Q: The target is a multi-sensor hybrid histidine kinase from Burkholderiaceae, and the sequence used may be only one domain of it.

Target sequence: MKTVLLVDDDPATIEAWTICMQEADCDVLCAYDGNAALALLAEHSVDIVVSDWMMPGLGGALLCQTMKNDNSLARIPFLMISGHPHPPAFVSYDGYLQKPVDMETLLSAVNRLCAAKTRPLY

Starting minibinder: PSREEQIRELKREIKRLRKDFKEFMKMLRREEKDMLNADPGMSEEAKAAIRALYKKNMKQFREKGDKVLARKKRRLAELQ

In silico complex, binder last:
Amino acid sequence: MKTVLLVDDDPATIEAWTICMQEADCDVLCAYDGNAALALLAEHSVDIVVSDWMMPGLGGALLCQTMKNDNSLARIPFLMISGHPHPPAFVSYDGYLQKPVDMETLLSAVNRLCAAKTRPLY
Amino acid sequence: PSREEQIRELKREIKRLRKDFKEFMKMLRREEKDMLNADPGMSEEAKAAIRALYKKNMKQFREKGDKVLARKKRRLAELQ
């Protein structure tokens, strides 16, 4: 069973994504900004982070980079979601989806990134 | 794609990446400013931590941006 950390400042988005992941038999953790996400990552084993890019407080780009700079978190796949048509080439996310995101596309990306994690990264 | 088409595409990509990088760095500076101003009671230690976090990450993003641009410029030079 996968543990998914959902990060978005919009409660309606968090609710919709939580329902989607739970129907796919995932455990779900929710955070409303990057700092709350980092606190959860310090306390829980997480298989993938699904995060909005633009949030009040610590945004998705710095969340992603902070995770990649921490050896204990660097292996966790990061799926970034944004309304921008061009993914930021300068951020080390593992996947990128443009809003609006349908639930089938979200689940497919989560499953693909989690499957890639099971192979050695080194 | 033809050699001429590859050249045009690389030139467009380089221009877009430079514009995107400028906008990204401006966004991060605005985000930092907003965080520093959001809590009037924030300690100087917390402010310093926020500034250090943004300084470190902006440096890393600049280094990654320079590498991406350098690789595309080398490819463009090979085609020209």
């Amino acid at each position: 069973m996968k543990t998914v950390l959902l990060v978005d400042d919009d409660p309606a988005t968090i609710e919709a994504w939580t329902i989607c992941m739970q129907e796919a038999d995932c455990d779900v953790l929710c955070a409303y900004d990057g700092n709350a996400a980092l606190a959860l990552l310090a306390e829980h084993s997480v298989d993938i982070v699904v995060s909005d890019w633009m949030m009040p407080g610590l945004g998705g780009a710095l969340l992603c980079q902070t995770m990649k700079n921490d050896n204990s978190l660097a292996r966790i796949p990061f799926l970034m979601i944004s309304g921008h048509p061009h993914p930021p080439a300068f951020v080390s996310y593992d996947g990128y989806l443009q809003k609006p995101v349908d639930m089938e596309t979200l689940l497919s990306a989560v499953n693909r990134l989690c499957a890639a994690k099971t192979r050695p990264l080194y | 794609p033809s050699r001429e088409e590859q050249i045009r595409e690389l030139k467009r990509e380089i221009k877009r990446l430079r514009k995107d990088f400028k906008e990204f760095m401006k966004m991060l500076r605005r985000e930092e400013k907003d965080m520093l101003n959001a809590d009037p009671g924030m300690s100087e230690e917390a402010k310093a931590a926020i500034r250090a976090l943004y300084k470190k990450n902006m440096k890393q993003f600049r280094e990654k941006g320079d590498k991406v641009l350098a690789r595309k410029k080398r490819r463009l030079a090979e085609l020209q």

No binder discussed here has been made or tested in a laboratory; the structures and every effect on binding are computed predictions. The first trial is E31D. Glu31 is on the binder's helix 1, where its side chain hydrogen-bonds to the backbone of the target's Gly59. How does this mutation alter the way the binder recognises the target, compared with the parent, the best design so far?

A: Recognition is predicted to worsen, so the starting design stays the parent. With Asp31 the model gives no reliable placement at the interface, so new contacts can't be read. Asp keeps the negative charge but is shorter, and probably reaches the Gly59 backbone less well.

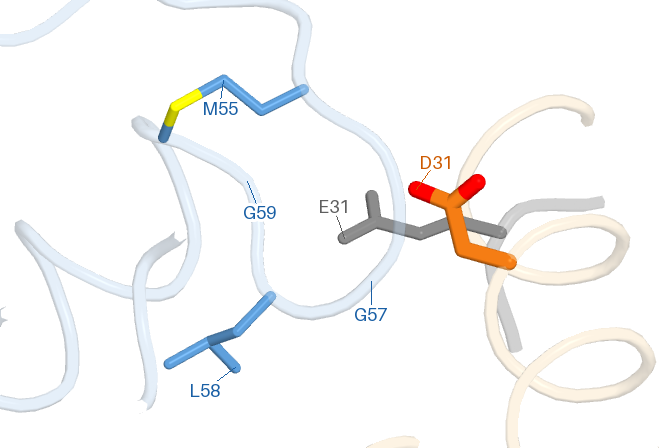
Close-up of E31D, with the old side chain in gray, the new one in orange and the target's Met55, Gly57, Leu58 and Gly59 in blue. Throughout, dashed lines are the polar contacts of just the one model drawn; the text follows the consensus of the predictions, so the two can differ.

Q: Next is F61L. Phe61, on helix 2 of the binder, lies against the target's Ala61, Leu62, Gln65 and Val91. Is the variant affinity-enhancing, affinity-reducing or neutral?

A: Affinity-reducing by prediction, and by a large margin. The parent is kept. No trustworthy pose emerges for Leu61. Leu is still hydrophobic but smaller and without a ring, so it likely fills less of the space between these four residues.

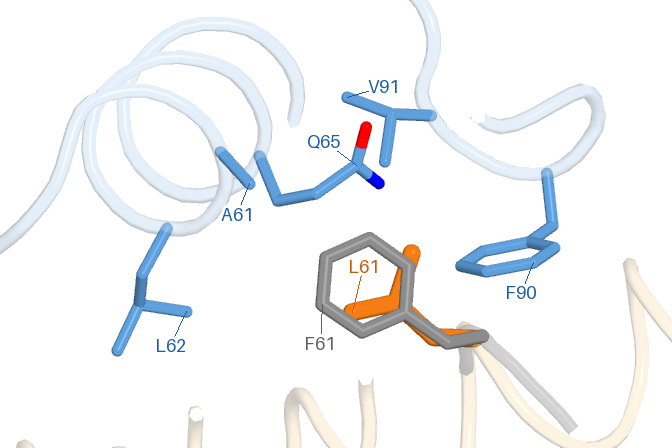
Close-up of F61L beside the target's Ala61, Leu62, Gln65, Phe90 and Val91.

Q: The third trial is Y54K, also on helix 2. Tyr54 rests against the target's Leu62. Which is predicted to bind more strongly, the variant or the parent?

A: The parent, by far, and it remains the reference. The model can't place Lys54 with confidence. A plausible reason is that a charged side chain is a poor partner for a greasy leucine, where Tyr offers an aromatic ring.

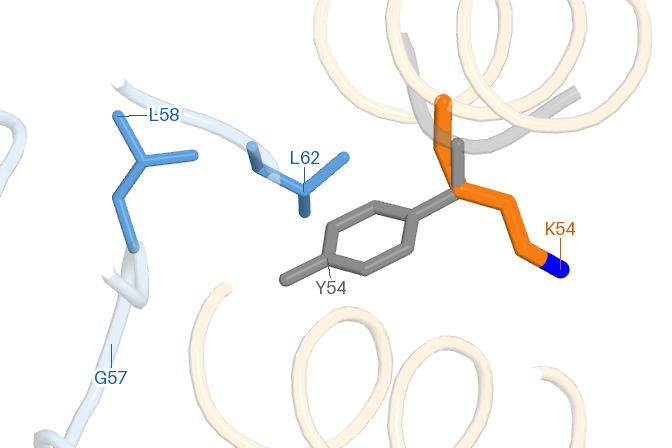
Close-up of Y54K, showing the target's Gly57, Leu58 and Leu62.

Q: Now N57A. Asn57 sits one helical turn after Tyr54, against the target's Leu62 and Gln65. How does losing its amide alter recognition?

A: Recognition is predicted to improve greatly, and N57A is carried forward as the new parent. Ala57 still touches Leu62 and Gln65. Nearby, Glu31 gains contact with Leu58 and Gln60 with Gln65, while Met27 loses Trp53. A small, nonpolar side chain probably suits Leu62 better than a polar amide that makes no hydrogen bond there.

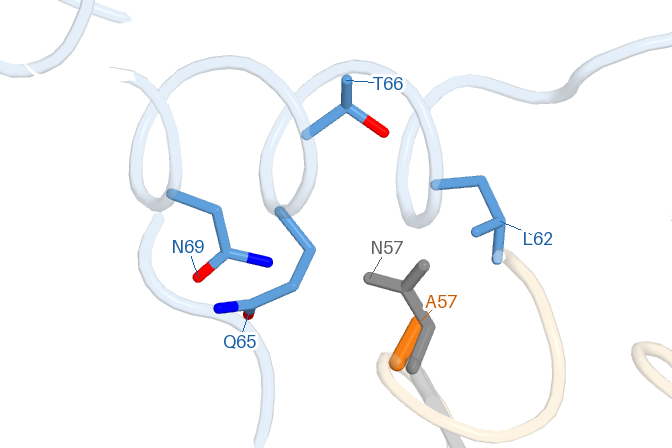
Close-up of N57A with the target's Leu62, Gln65, Thr66 and Asn69.

Q: On that parent, two helix 1 mutations come together: R16K and F21Y. Arg16 lies against the target's His86, and Phe21 against its Phe90. How would you classify the double variant?

A: Affinity-reducing, with a large predicted drop. The parent stands. Both new side chains keep their partners, Lys16 on His86 and Tyr21 on Phe90. Met27 regains Trp53, but Ala57 loses Gln65. Tyr adds a polar hydroxyl beside Phe90, which may be unwelcome, but the trial can't say which mutation does the harm.

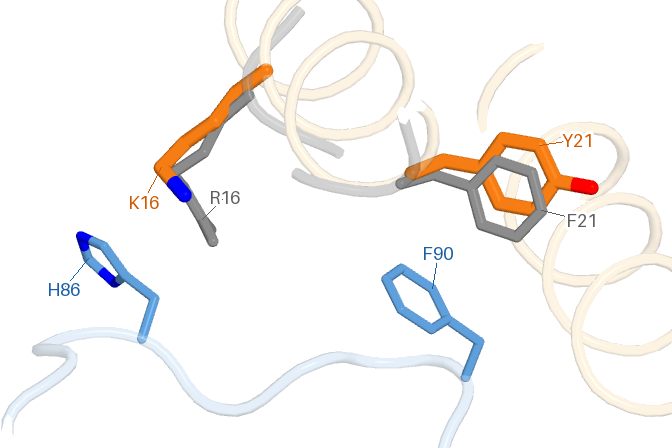
Close-up of R16K and F21Y with the target's His86 and Phe90.

Q: Back to position 54, this time with Y54I. In the current parent Tyr54 touches both Leu58 and Leu62 of the target. Rank the variant against the parent.

A: The parent is predicted to bind more strongly, so it is retained. Ile54 keeps Leu62 but loses Leu58. Glu31 also loses Leu58, and Ala57 loses both Leu62 and Gln65, although Met27 gains Trp53. Ile is hydrophobic but smaller than Tyr, so it likely covers less of the two leucines. The loss is plain, though not as large as the one predicted for Lys.

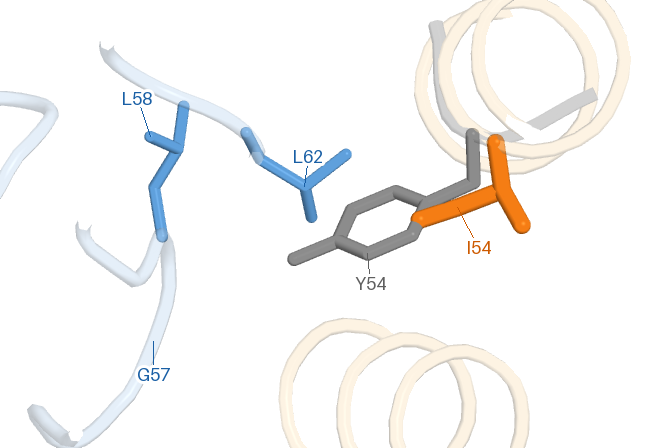
Close-up of Y54I, with the target's Gly57, Leu58 and Leu62 drawn.

Q: The next trial pairs Q60D with K64S on helix 2. Gln60 hydrogen-bonds to the target's Gln65 and Asn69 and also lies against Gln65. Lys64 covers Phe90 and hydrogen-bonds to Ser92. What happens to recognition?

A: It is predicted to worsen greatly, and the parent is unchanged. Asp60 keeps the hydrogen bond to Asn69 but not the one to Gln65. Ser64 stays against Phe90 and hydrogen-bonds to its backbone, but the link to Ser92 is gone. Contacts also disappear at Leu28, Tyr54 and Ala57. Both replacements are shorter, which may explain the lost hydrogen bonds; their separate shares are unknown.

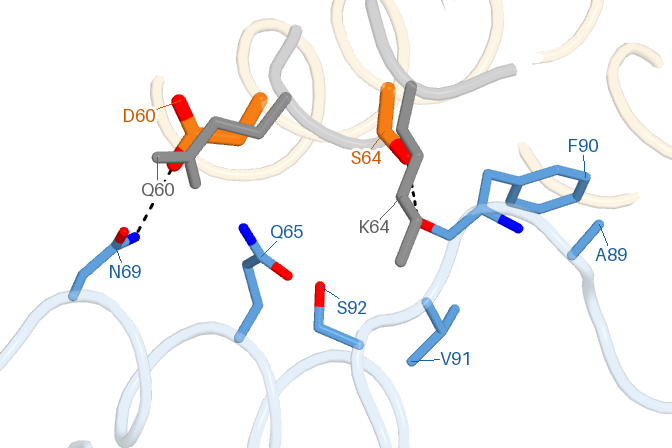
Close-up of Q60D and K64S, showing the target's Gln65, Asn69, Ala89, Phe90, Val91 and Ser92.

Q: F61M returns to the position where Leu was tried. Phe61 still touches Ala61, Leu62, Gln65 and Val91 of the target. Does Met enhance affinity, reduce it or leave it alone?

A: It is predicted to reduce affinity, again by a lot, so Phe61 stays in the parent. Met61 reaches Ala61, Gln65, Val91 and also Phe90, but loses Leu62. Gln60 loses its contacts with Gln65, and Lys64 swaps its hydrogen bond to Ser92 for contact with Val91. Met is long and hydrophobic but has no ring, so it probably fills this site less firmly than Phe.

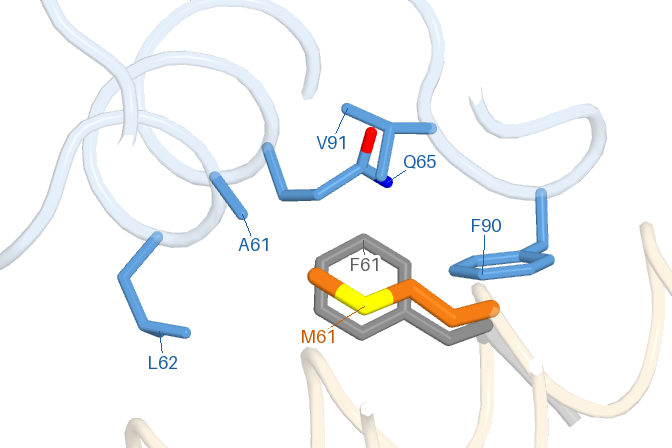
Close-up of F61M with the target's Ala61, Leu62, Gln65, Phe90 and Val91.

Q: At position 31, the mutation is now E31M. Glu31 touches the target's Leu58 and hydrogen-bonds to the backbone of Gly59. Which ranks higher, variant or parent?

A: The parent, by a wide predicted margin, and it is kept. Met31 has only marginal contact with Met55, Gly57 and Gly59. The hydrogen bond is gone, and Met35 and Tyr54 both lose Leu58, while Ala57 loses Gln65. Met is about as long as Glu but can't replace its charged acid group, which is the likely problem.

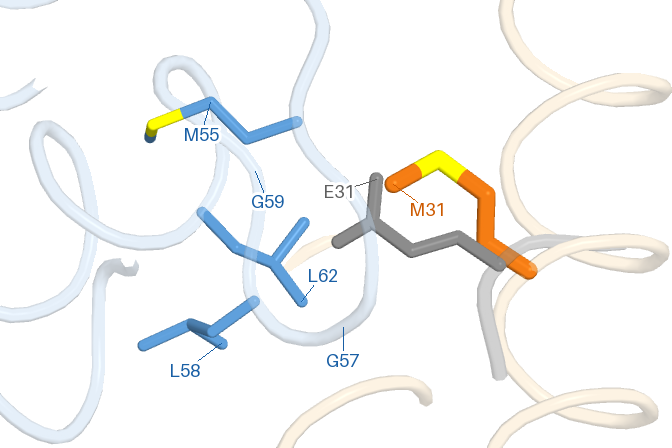
Close-up of E31M, showing the target's Met55, Gly57, Leu58, Gly59 and Leu62.

Q: F61W puts a larger aromatic side chain where Phe61 meets Ala61, Leu62, Gln65 and Val91. How does it alter recognition?

A: Recognition is predicted to worsen greatly, and the parent is unchanged. The model finds no dependable pose for Trp61. Since Trp keeps the aromatic character, its extra bulk is the likelier fault. Leu, Met and Trp all fall far short here, which suggests that both the size and the ring of Phe matter.

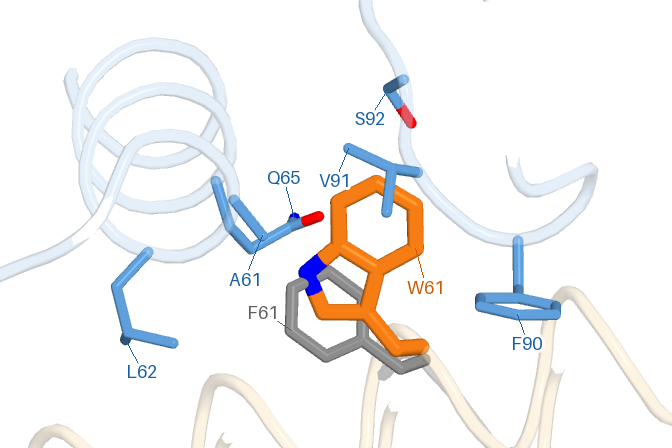
Close-up of F61W laid onto the earlier design's pose, with the target's Ala61, Leu62, Gln65, Phe90, Val91 and Ser92.

Q: Another helix 1 pair is R16K with L28G. Arg16 lies against the target's His86, and Leu28 against its Leu62. How is this variant classified?

A: Affinity-reducing, and strongly so in the prediction. The parent stays. Neither new residue has a reliable placement. Gly28 has no side chain to cover Leu62, and glycine also tends to loosen helices, so it is a reasonable suspect. Still, R16K came with it, and the effects aren't separated.

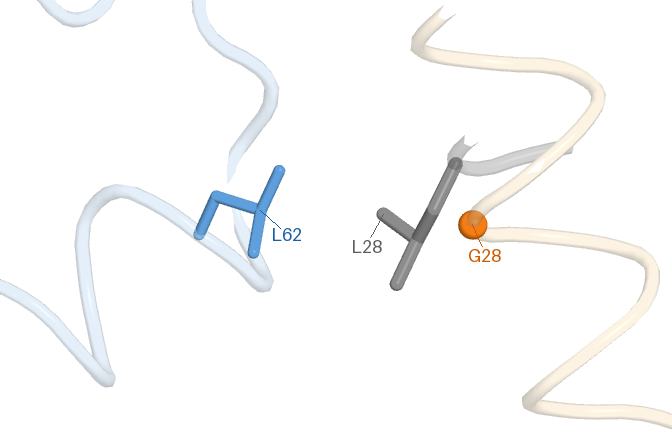
Close-up of L28G beside the target's Leu62.

Q: D20Q and G65Y are tried together. Asp20, on helix 1, lies against the target's Phe90; Gly65, on helix 2, has only slight contact with the same residue. Rank the pair against the parent.

A: The variant is predicted to bind more strongly, a plain gain, and both mutations enter the new parent. Gln20 stays on Phe90, adds contact with Pro88 and hydrogen-bonds to the backbone of His86. Tyr65 now lies firmly against Phe90. Swapping a charge for a neutral amide and adding an aromatic ring both seem suited to this surface, but the trial doesn't show how much each contributes.

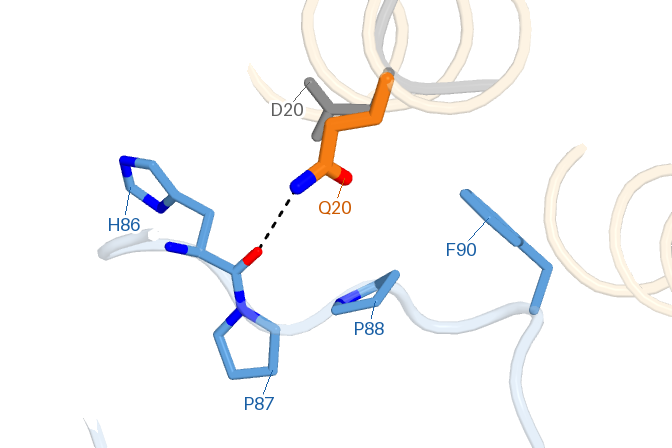
Close-up of D20Q with the target's His86, Pro87, Pro88 and Phe90.

Q: From this parent, F21M changes the helix 1 phenylalanine that faces the target's Phe90. What does it do to recognition?

A: Recognition is predicted to worsen, and Phe21 is retained. Met21 still covers Phe90, but Phe61 loses its contact with Leu62. Met can't offer ring-to-ring contact with Phe90, which may be part of the cost.

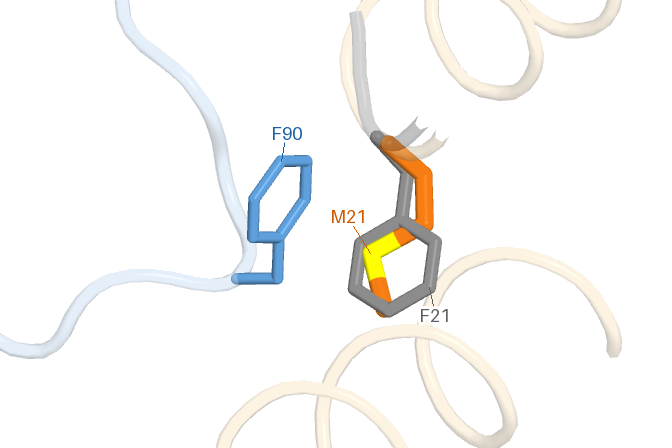
Close-up of F21M facing the target's Phe90.

Q: L17D comes with D66E. Leu17, on helix 1, touches the target's Phe90, while Asp66, on helix 2, has no lasting contact with the target. Enhancing, reducing or neutral?

A: Affinity-reducing by prediction, so the parent holds. Asp17 is left with only a slight touch on Phe90, and Glu66 still makes no lasting contact. A charged side chain is a poor match for an aromatic ring, so L17D is the likelier cause, though it wasn't tested alone.

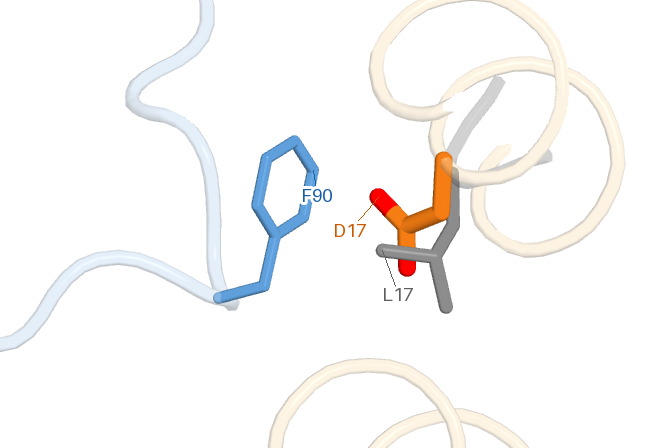
Close-up of L17D and the target's Phe90.

Q: R16M is paired with K56Q. Arg16 covers the target's His86, and Lys56, on helix 2, only grazes Asn69. Which binds more strongly, the pair or the parent?

A: The parent is predicted to, and it stays in place. Met16 still covers His86 and Gln56 still grazes Asn69, so the contacts don't explain the loss. Each mutation removes a positive charge, but whether that matters, and at which position, is open.

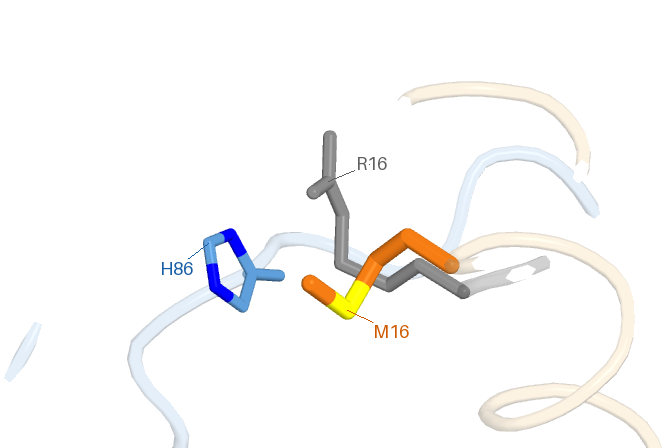
Close-up of R16M with the target's His86.

Q: K64L tests position 64 by itself. Lys64 lies along the target's Phe90 and hydrogen-bonds to Ser92. How does Leu alter recognition?

A: Recognition is predicted to worsen, and Lys64 is kept. Leu64 still covers Phe90, and Leu53 gains contact with Thr66, but the hydrogen bond to Ser92 is lost. Leu has no polar group to replace it, which probably outweighs the added greasy contact.

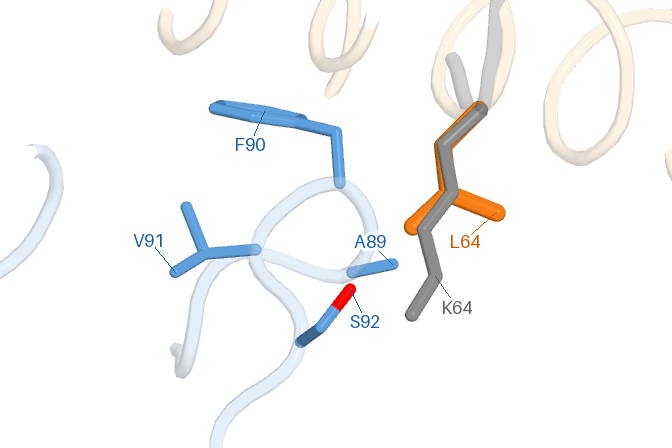
Close-up of K64L, showing the target's Ala89, Phe90, Val91 and Ser92.

Q: R8A is near the start of helix 1, where Arg8 makes no lasting contact with the target. How is it classified?

A: Neutral: predicted affinity is about the same, and the parent is not replaced. Ala8 makes no lasting contact either, which fits a position away from the interface.

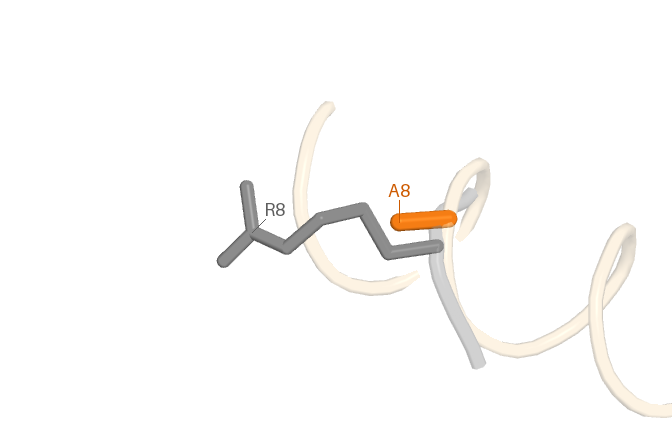
Close-up of R8A, where no target residue is close enough to be drawn.

Q: Which design is the overall best, then?

A: The parent carrying N57A, D20Q and G65Y. It is predicted to bind far better than the starting design, with a confidently modelled interface.

Final design: PSREEQIRELKREIKRLRKQFKEFMKMLRREEKDMLNADPGMSEEAKAAIRALYKKAMKQFREKYDKVLARKKRRLAELQ

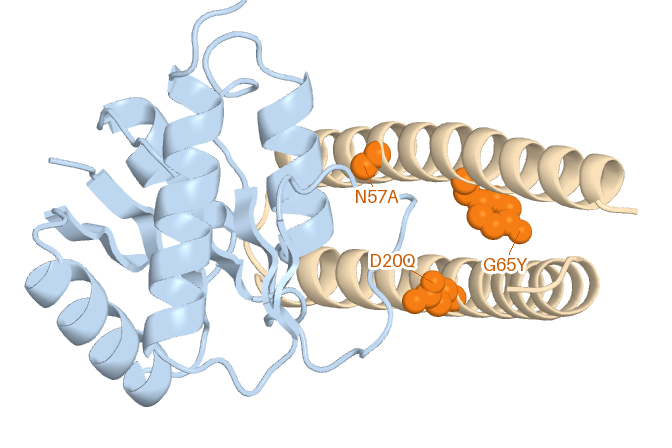
The whole final complex, with the target in pale blue, the binder in pale orange and the side chains that differ from the start as orange spheres.

Q: What does this target want from a binder?

A: The predictions favor two helices that cover a greasy surface and make a few well-placed polar contacts at its edges. At the centre, position 61 needs Phe, against Ala61, Leu62, Gln65 and Val91; smaller, ringless or bulkier side chains all cost a lot. Position 54 favors Tyr across Leu58 and Leu62, with Ile worse and Lys far worse. Position 57 favors small, nonpolar Ala over Asn.

Around the target's Phe90, the predictions favor hydrophobic or aromatic cover: Phe at 21, and probably Leu at 17 and Tyr at 65. Gln at 20 goes with the gain there, but its share is not separated from Tyr65's. Phe24 also touches Phe90, along with Trp53, Ala61 and Val91, but was never varied.

The polar positions are specific. Position 31 needs an acid with the length of Glu to reach the Gly59 backbone; neither Asp nor Met will do. Position 64 favors Lys, which combines cover of Phe90 with a hydrogen bond to Ser92. Gln60, bonded to Gln65 and Asn69, is worth keeping, though its only change came with another. The same caution applies to Arg16 on His86 and Leu28 on Leu62.

What to avoid is charge against the leucines or Phe90, unless the side chain also finds a polar partner, as Lys64 does. Also avoid trading a hydrogen bond for grease, and assuming that a kept contact means kept affinity: Met21 still covers Phe90 and is predicted to be worse.